Mutations in a minibinder against a HicB-like antitoxin

The target is a HicB-like antitoxin domain-containing protein from unclassified Acidobacteriota, with the sequence: MGGARTMDYPVLLTPDDNNTIRVSFPDFPEAHTFGDTTDEALVRAKDALATVIDAYIKDRRPVPRPSTRTADHLVRLPALTCSKIQLYETMRVRKVRKSDLAKLLNWHLPQVDRLIDVHHDSRLDQIEAAFSAMGKRLIFSVEDFEADSIKRALQASTRAAKATPRSRRTVRGRKAGAASTR

The starting design is a 69-residue minibinder: ERERRRILSRRDLEEFRKLLEKYILKFIRKRKDPQDNGQISPDAFILLKKEFRLFFRKIKEKERKRERE

This is the structural model for those sequences.
Amino acid sequence: MGGARTMDYPVLLTPDDNNTIRVSFPDFPEAHTFGDTTDEALVRAKDALATVIDAYIKDRRPVPRPSTRTADHLVRLPALTCSKIQLYETMRVRKVRKSDLAKLLNWHLPQVDRLIDVHHDSRLDQIEAAFSAMGKRLIFSVEDFEADSIKRALQASTRAAKATPRSRRTVRGRKAGAASTR
Amino acid sequence: ERERRRILSRRDLEEFRKLLEKYILKFIRKRKDPQDNGQISPDAFILLKKEFRLFFRKIKEKERKRERE
């Protein structure tokens, strides 16, 4: 009966040698990284989390759900990543192979591979089609993240830098404004 | 603006992800038995830090070489 489930994984940041901050994940004993500052450690934590989940999917393991625990830091997965994890879990539980799904959708196998590749920017309509082929409907909800969204919108001015478009959606910690982290 | 935060190119970021995946897969393989917790050893973590620092040093050297050309 609840609303949409968020996938906020606890992250442990512990001091290590030489002013290094060790990153570990209670739900993924295999995932480790580090940073020289808290901000750097959290940025690297997001990459490590996505990478370990990708490895679990490729190894056909169940992806652990986020544990409920007190943690100073949570890493929230992007909505697209959450939908890919749920698609994979649906396939795994219902014993639907990638080839089965490809046949149901009249797609080639690589198109299905990309849908469960957490690093690929998949189209939402394709994810919805894959869920529909398995008798599921994807439901979204939107929550307030910060109370002062007008101030953050005014501060999010355009950048005049000559740079490739490489910003991606990033869920930052709870103290950040509406703007994404870097 | 004393310190510019270094932004990795898409290609360098993908290489960094592969390096990270290498270590994750090592620990997943050690956990062939589901009862094994797969905890990283202190020696393995030291090696991980060393390889990550070497990767970023190589990026810094590549930037210096480009600036001299």
């Amino acid at each position: 009966m609840g609303g949409a489930r968020t996938m906020d994984y606890p992250v442990l940041l512990t001091p290590d040698d030489n002013n290094t901050i060790r990153v570990s994940f209670p739900d993924f004993p295999e995932a480790h990284t580090f940073g020289d500052t808290t901000d750097e450690a959290l940025v690297r934590a997001k990459d490590a989390l996505a990478t370990v989940i990708d490895a679990y999917i490729k190894d056909r393991r169940p992806v652990p759900r986020p544990s409920t625990r007190t943690a100073d830091h949570l890493v929230r997965l992007p909505a697209l990543t959450c939908s890919k994890i749920q698609l994979y879990e649906t396939m795994r539980v219902r014993k639907v192979r990638k080839s089965d799904l490809a046949k149901l959708l009249n797609w080639h196998l690589p198109q299905v591979d990309r849908l469960i590749d957490v690093h690929h920017d998949s189209r939402l309509d394709q994810i919805e089609a894959a869920f529909s082929a398995m008798g599921k409907r994807l439901i979204f909800s939107v929550e307030d993240f910060e109370a002062d969204s007008i101030k953050r919108a005014l501060q999010a001015s355009t950048r005049a830098a000559k740079a490739t478009p490489r910003s991606r959606r990033t869920v930052r910690g709870r103290k950040a404004g509406a703007a994404s982290t870097r | 603006e004393r310190e510019r935060r270094r932004i990795l190119s898409r290609r360098d970021l993908e290489e960094f992800r592969k390096l990270l995946e290498k270590y994750i897969l090592k620990f997943i393989r050690k956990r062939k038995d589901p009862q094994d917790n797969g905890q990283i050893s202190p020696d393995a973590f030291i090696l991980l830090k060393k390889e990550f620092r070497l990767f970023f040093r190589k990026i810094k050297e590549k930037e210096r070489k480009r600036e001299r050309e």

The site spans a helical face of the target (Arg44 to Asp59), strands carrying Asp16, Arg22 and Phe34, and loop residues including Glu30 and His32. The binder's first helix lies mainly along the helical face, its second helix covers the strands, and a loop connects them. All structures and all shifts in binding come from computation, and none has been checked by experiment. Each candidate is made from the running best and compared with it.

1. Binder loop residue Arg31, which forms a salt bridge with target Glu30 and a hydrogen bond to Tyr56, is mutated to Phe. Predicted binding is reduced, and the starting design stays. No reliable pose emerges, perhaps because a phenyl ring can replace neither polar interaction.

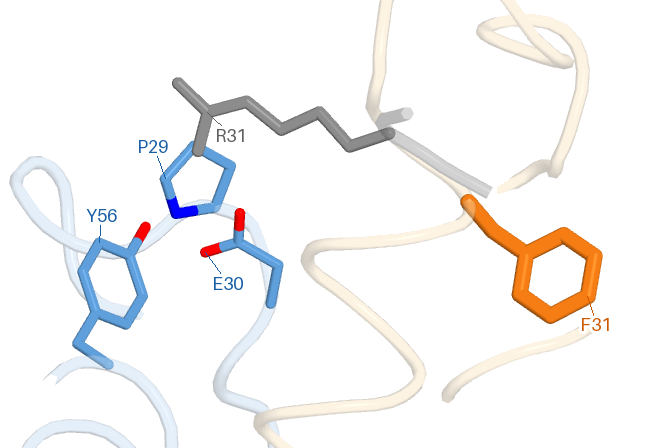
Arg31 to Phe, overlaid on the earlier pose near target Glu30 and Tyr56, with the old side chain gray, the new one orange and target residues blue. The close-ups each come from a single predicted structure, whose polar contacts are dashed; the text goes by what most predictions agree on, which may be fewer bonds.

2. Lys49, in the binder's second helix, pairs with target Asp16 and Asp17 and rests against Phe34. Mutating it to Ile is computed to be unfavorable, so Lys stays. The complex cannot be modelled with confidence. Ile is nonpolar and probably leaves the two carboxylates without a partner.

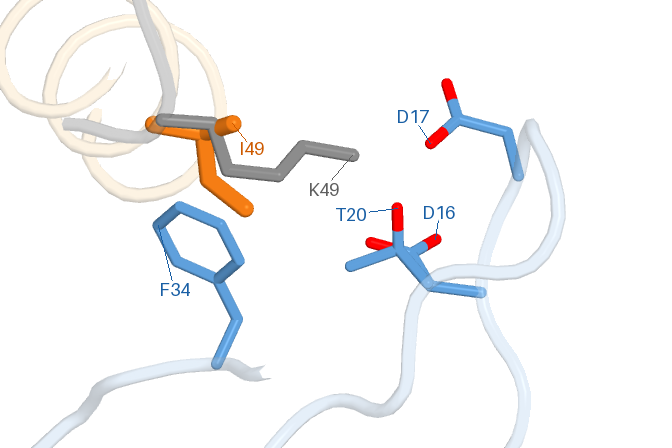
Lys49 to Ile, overlaid on the earlier pose near target Asp16, Asp17 and Phe34.

3. Lys49 to Asn places a short, neutral amide at the same acidic patch. Predicted affinity is lower, the pose is uncertain, and the mutation is dropped. Together with Ile, this suggests that the position needs the charge and reach of Lys, beyond simple polarity.

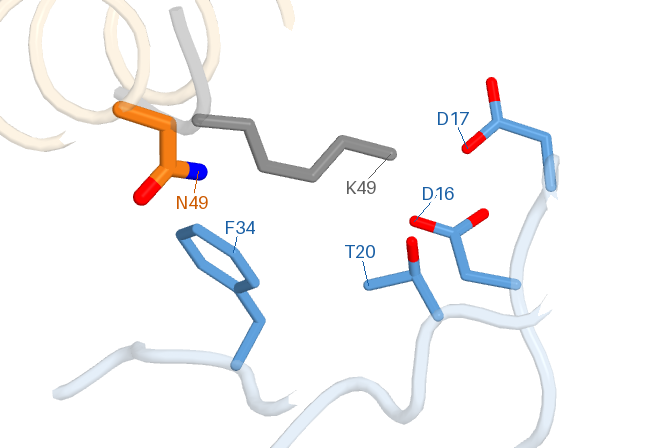
Lys49 to Asn, overlaid on the earlier pose near target Asp16, Asp17 and Phe34.

4. Arg31 to Glu reverses the charge facing target Glu30 and Tyr56. This is predicted to be damaging and is not kept. No dependable pose is found. Like Phe, Glu forfeits the salt bridge, and it probably adds repulsion from Glu30.

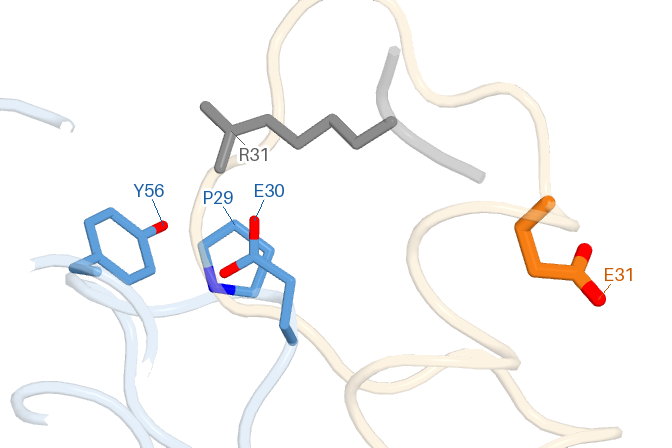
Arg31 to Glu, overlaid on the earlier pose near target Glu30 and Tyr56.

5. Arg17 to Thr shortens a first-helix side chain that lies against target His119. The mutation is expected to reduce affinity, and the starting design remains the running best. The binder's placement becomes uncertain; Thr may be too short to reach His119, and it also suits helices less well.

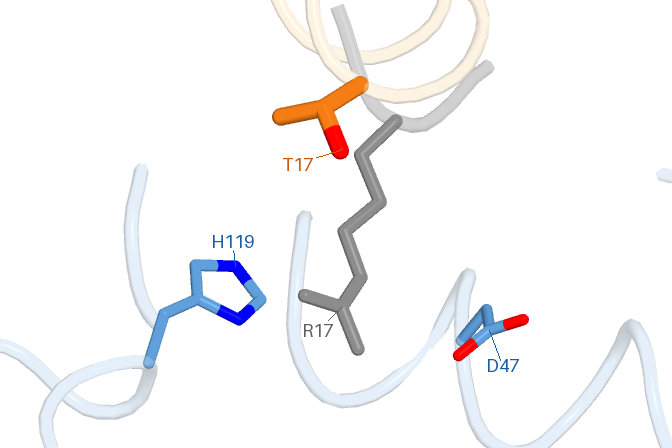
Arg17 to Thr, overlaid on the earlier pose near target Asp47 and His119.

6. Leu20, in the first helix, contacts target Ala48 and Thr51 and is mutated to Arg. Predicted binding is greatly improved, making this the running best. Arg20 keeps both contacts and adds a hydrogen bond to target Thr33 and a salt bridge with Asp47. Its aliphatic stem appears to stand in for Leu while its tip reaches polar partners.

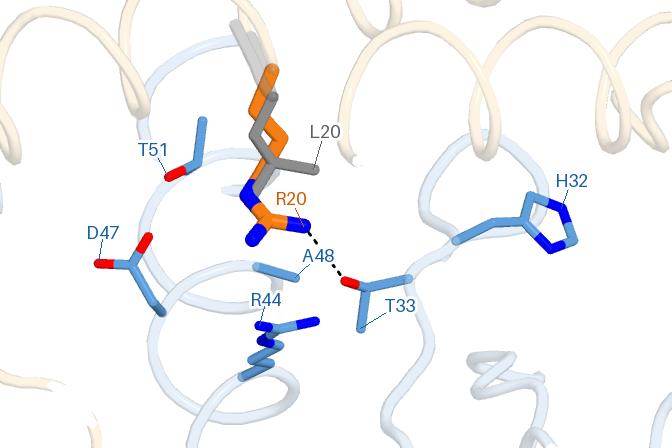
Leu20 to Arg, with target Thr33, Asp47, Ala48 and Thr51.

7. Leu13 to Gln is combined with Phe45 to Tyr. Leu13 only grazes target Asp47, while Phe45, in the second helix, sits on target Arg22 and His32. The pair is predicted to be advantageous, and both are carried forward. Gln13 has no lasting target contact. Tyr45 keeps the ring contacts and hydrogen bonds to target Asp16, a plausible source of the gain, although neither mutation is tested alone. Binder Arg20 now lies against Asp47 without the salt bridge.

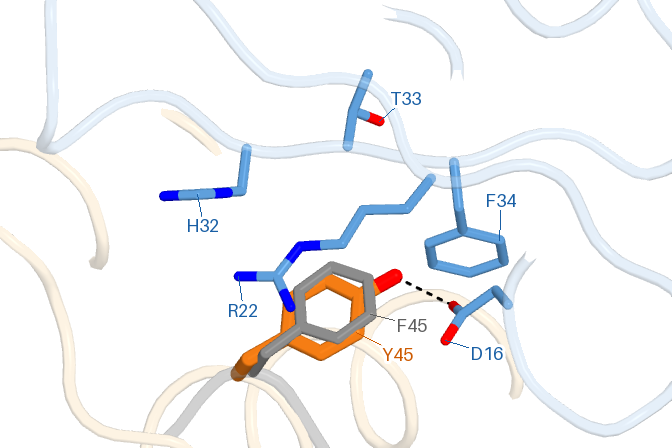
Phe45 to Tyr, with target Asp16, Arg22 and His32.

8. Ile28 to Met is paired with Gln39 to Leu. Ile28, in the first helix, nestles among target Glu30, Ala55, Tyr56 and Arg61; Gln39, in the loop, brushes target Pro29. Predicted binding is essentially unchanged, and neither is kept. Met28 retains those neighbors and reaches target Asp59, but binder Arg29 loses its salt bridge to that residue, and Leu39 makes no regular contact. Gains and losses may cancel.

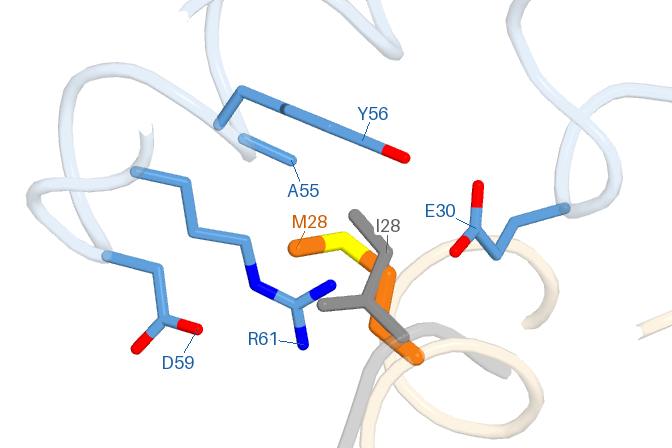
Ile28 to Met, with target Glu30, Ala55, Tyr56, Asp59 and Arg61.

9. Glu21 to Tyr replaces a first-helix residue that touches target Thr51 and pairs with Lys58, but lies close to the like-charged Asp54. Predicted affinity is higher, and this candidate becomes the running best. Tyr21 spreads across target Thr51, Asp54, Ala55 and Lys58. Broader packing and relief of the repulsion probably outweigh the lost salt bridge.

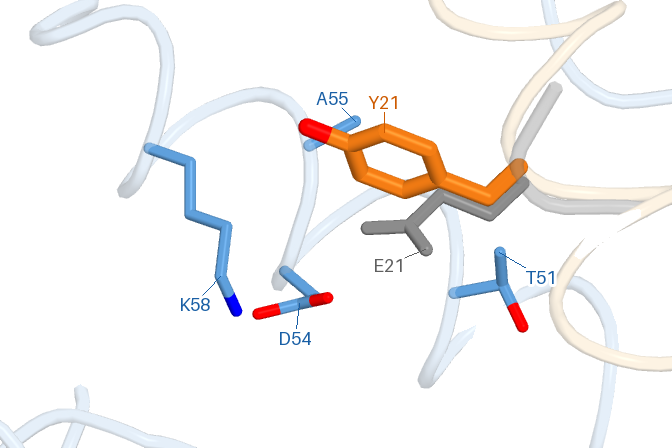
Glu21 to Tyr, with target Thr51, Asp54, Ala55 and Lys58.

10. Tyr21 to Arg and Ile24 to Val alter that ring and a neighbor resting on target Thr51 and Val52. The combination is computed to be strongly unfavorable and is discarded. Arg21 forms a salt bridge with Asp54 but gives up the ring's packing, and Val24 touches only Val52. Thinner coverage of the target helix is a likely cause, though the two effects cannot be separated.

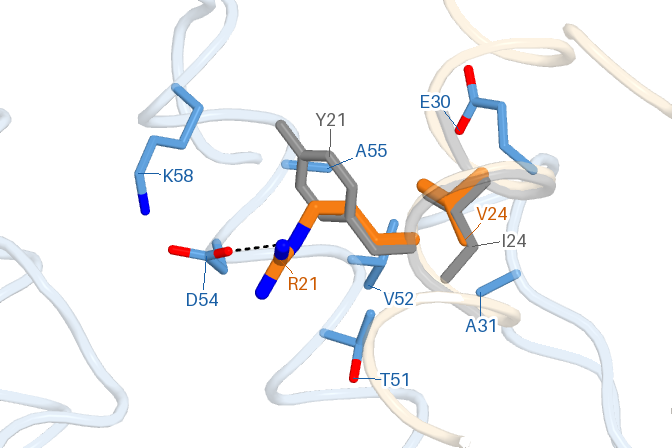
Tyr21 to Arg and Ile24 to Val, with target Thr51, Val52, Asp54, Ala55 and Lys58.

11. Arg53, in the second helix, leans on target Phe34 and is mutated to Phe. This is predicted to be tolerated, with no clear gain, so Arg stays. The new ring makes only glancing contact with Phe34, suggesting a peripheral position where aromatic character adds little.

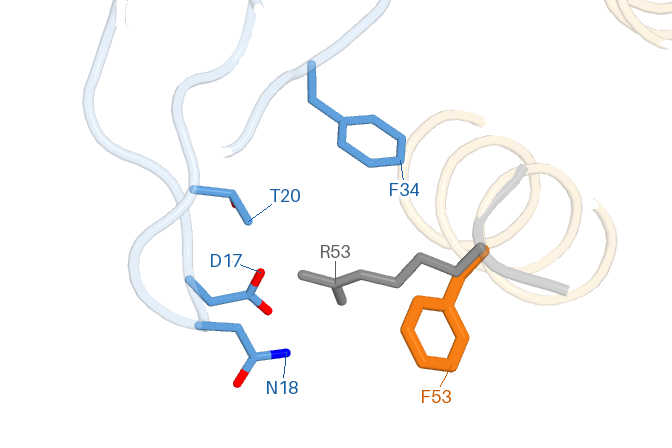
Arg53 to Phe, with target Asp17, Asn18, Thr20 and Phe34.

12. Lys49 to Glu accompanies Phe52 to Ile. Both original residues contact target Phe34, and Lys49 also pairs with Asp16 and hydrogen bonds to Thr20 and the Asp17 backbone. Predicted binding is sharply reduced, and the running best stands. Glu49 finds target Arg22 but sits near the like-charged Asp16, which loses its hydrogen bond to binder Tyr45. Ile52 still touches Phe34. Losing the Lys network would fit candidates 2 and 3, although Ile52 may contribute.

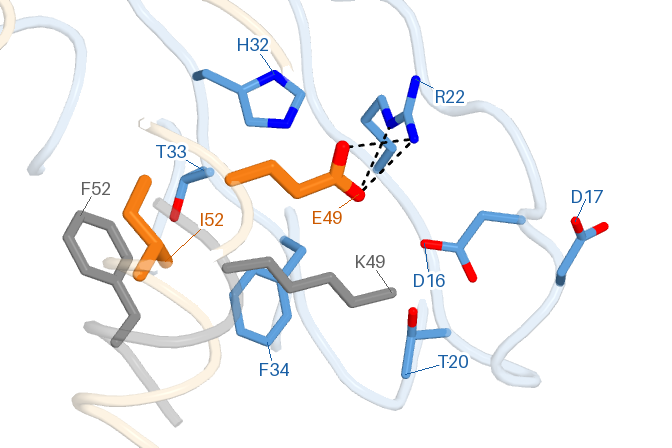
Lys49 to Glu and Phe52 to Ile, with target Asp16, Asp17, Thr20, Arg22 and Phe34.

13. Ile28 to Phe enlarges the side chain among target Glu30, Ala55, Tyr56 and Arg61. Predicted affinity is lower, and Ile is retained. Phe28 keeps those contacts and adds Asp59, but binder Tyr21, Arg29 and Tyr45 lose target Lys58, Asp59 and His32, respectively. A rigid ring may shift the binder more than the flexible Met does.

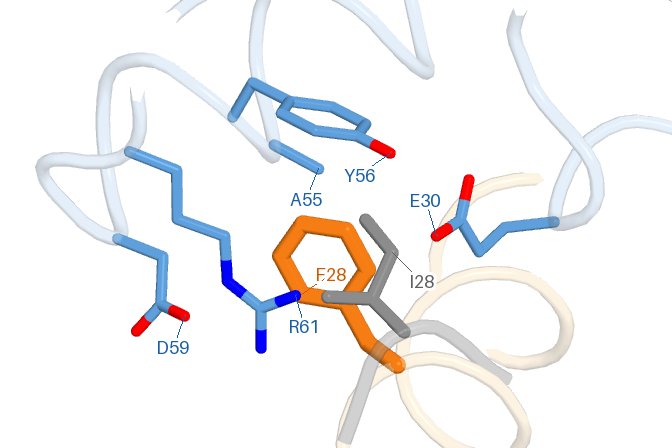
Ile28 to Phe, with target Glu30, Ala55, Tyr56, Asp59 and Arg61.

14. Tyr21 to Arg is combined with Ile28 to Phe, changing both residues that flank target Ala55. The pair is expected to reduce affinity and is set aside. Arg21 again trades packing for a salt bridge with target Asp54, while Phe28 reaches Asp59 and binder Arg29 loses it. Since Phe28 alone is computed to be unfavorable, the role of Arg21 remains unclear.

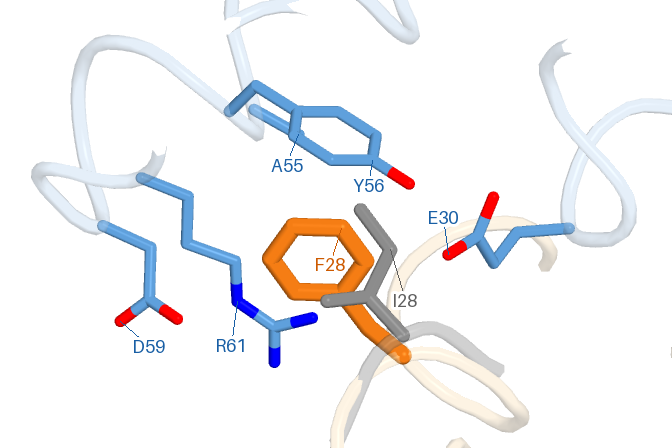
Ile28 to Phe in the double mutant, with target Glu30, Ala55, Tyr56, Asp59 and Arg61.

15. Ile28 to Tyr, beside target Tyr56 and Arg61, comes with Arg53 to His, beside target Phe34. Together they are predicted to be severely damaging, and neither is adopted. Tyr28 hydrogen bonds to target Asp59 and Arg61, and His53 stays on Phe34. However, binder Arg20 swaps target Thr33 for Thr51 as its hydrogen-bond partner, and Tyr21 and Arg29 lose contacts as in candidate 13. A ring at position 28 may again displace the helix, though His53 is not tested separately.

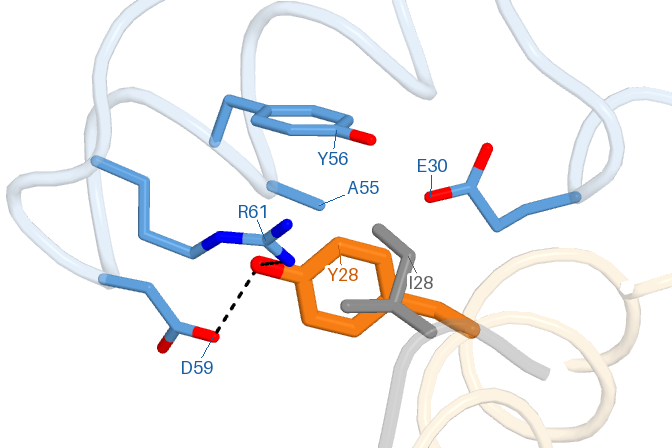
Ile28 to Tyr, with target Glu30, Ala55, Tyr56, Asp59 and Arg61.

16. Ser41, a loop residue with no persistent target contact, is mutated to Val. The change is computed to be unfavorable and is not kept. Val41 settles against target His32, but binder Ile40 loses that contact and Lys49 loses its hydrogen bond to the target Asp17 backbone. The loop may rearrange, although the contacts do not clearly explain the result.

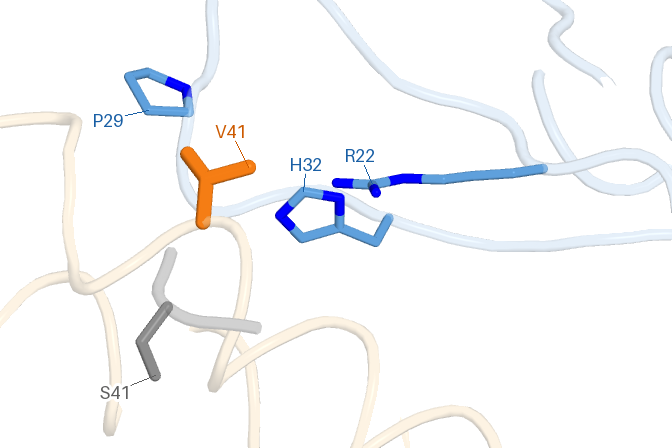
Ser41 to Val, with the earlier binder overlaid on the new pose near target Arg22, Pro29 and His32.

The overall best is candidate 9, which carries Leu13 to Gln, Leu20 to Arg, Glu21 to Tyr and Phe45 to Tyr. Its interface is modelled with confidence, and its predicted binding is far better than that of the starting design.

Final sequence: ERERRRILSRRDQEEFRKLRYKYILKFIRKRKDPQDNGQISPDAYILLKKEFRLFFRKIKEKERKRERE

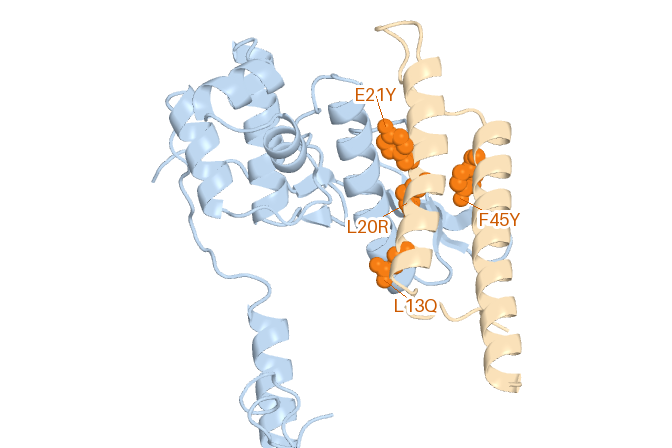
The final complex, with the target pale blue, the binder pale orange and the mutated side chains as orange spheres.

Against this target, the predictions favor side chains that combine packing with a polar tip. On the binder's first helix, these are Arg20, reaching target Thr33 across Ala48 and Thr51, and Tyr21, covering the target helix from Thr51 to Lys58. Aliphatic residues suit positions 24 and 28, and long Arg17 suits target His119. Positive charge is favored at binder Arg31, facing target Glu30, and Lys49, facing Asp16. On the second helix, Tyr45 offers a ring to target His32 and a hydroxyl to Asp16, while Phe52 rests on Phe34; position 53 appears more permissive.

The predictions argue against removing the charge at binder positions 31 or 49, placing a ring at 28, or putting Val at 41. An added salt bridge or hydrogen bond is not enough by itself when the surrounding contacts are lost.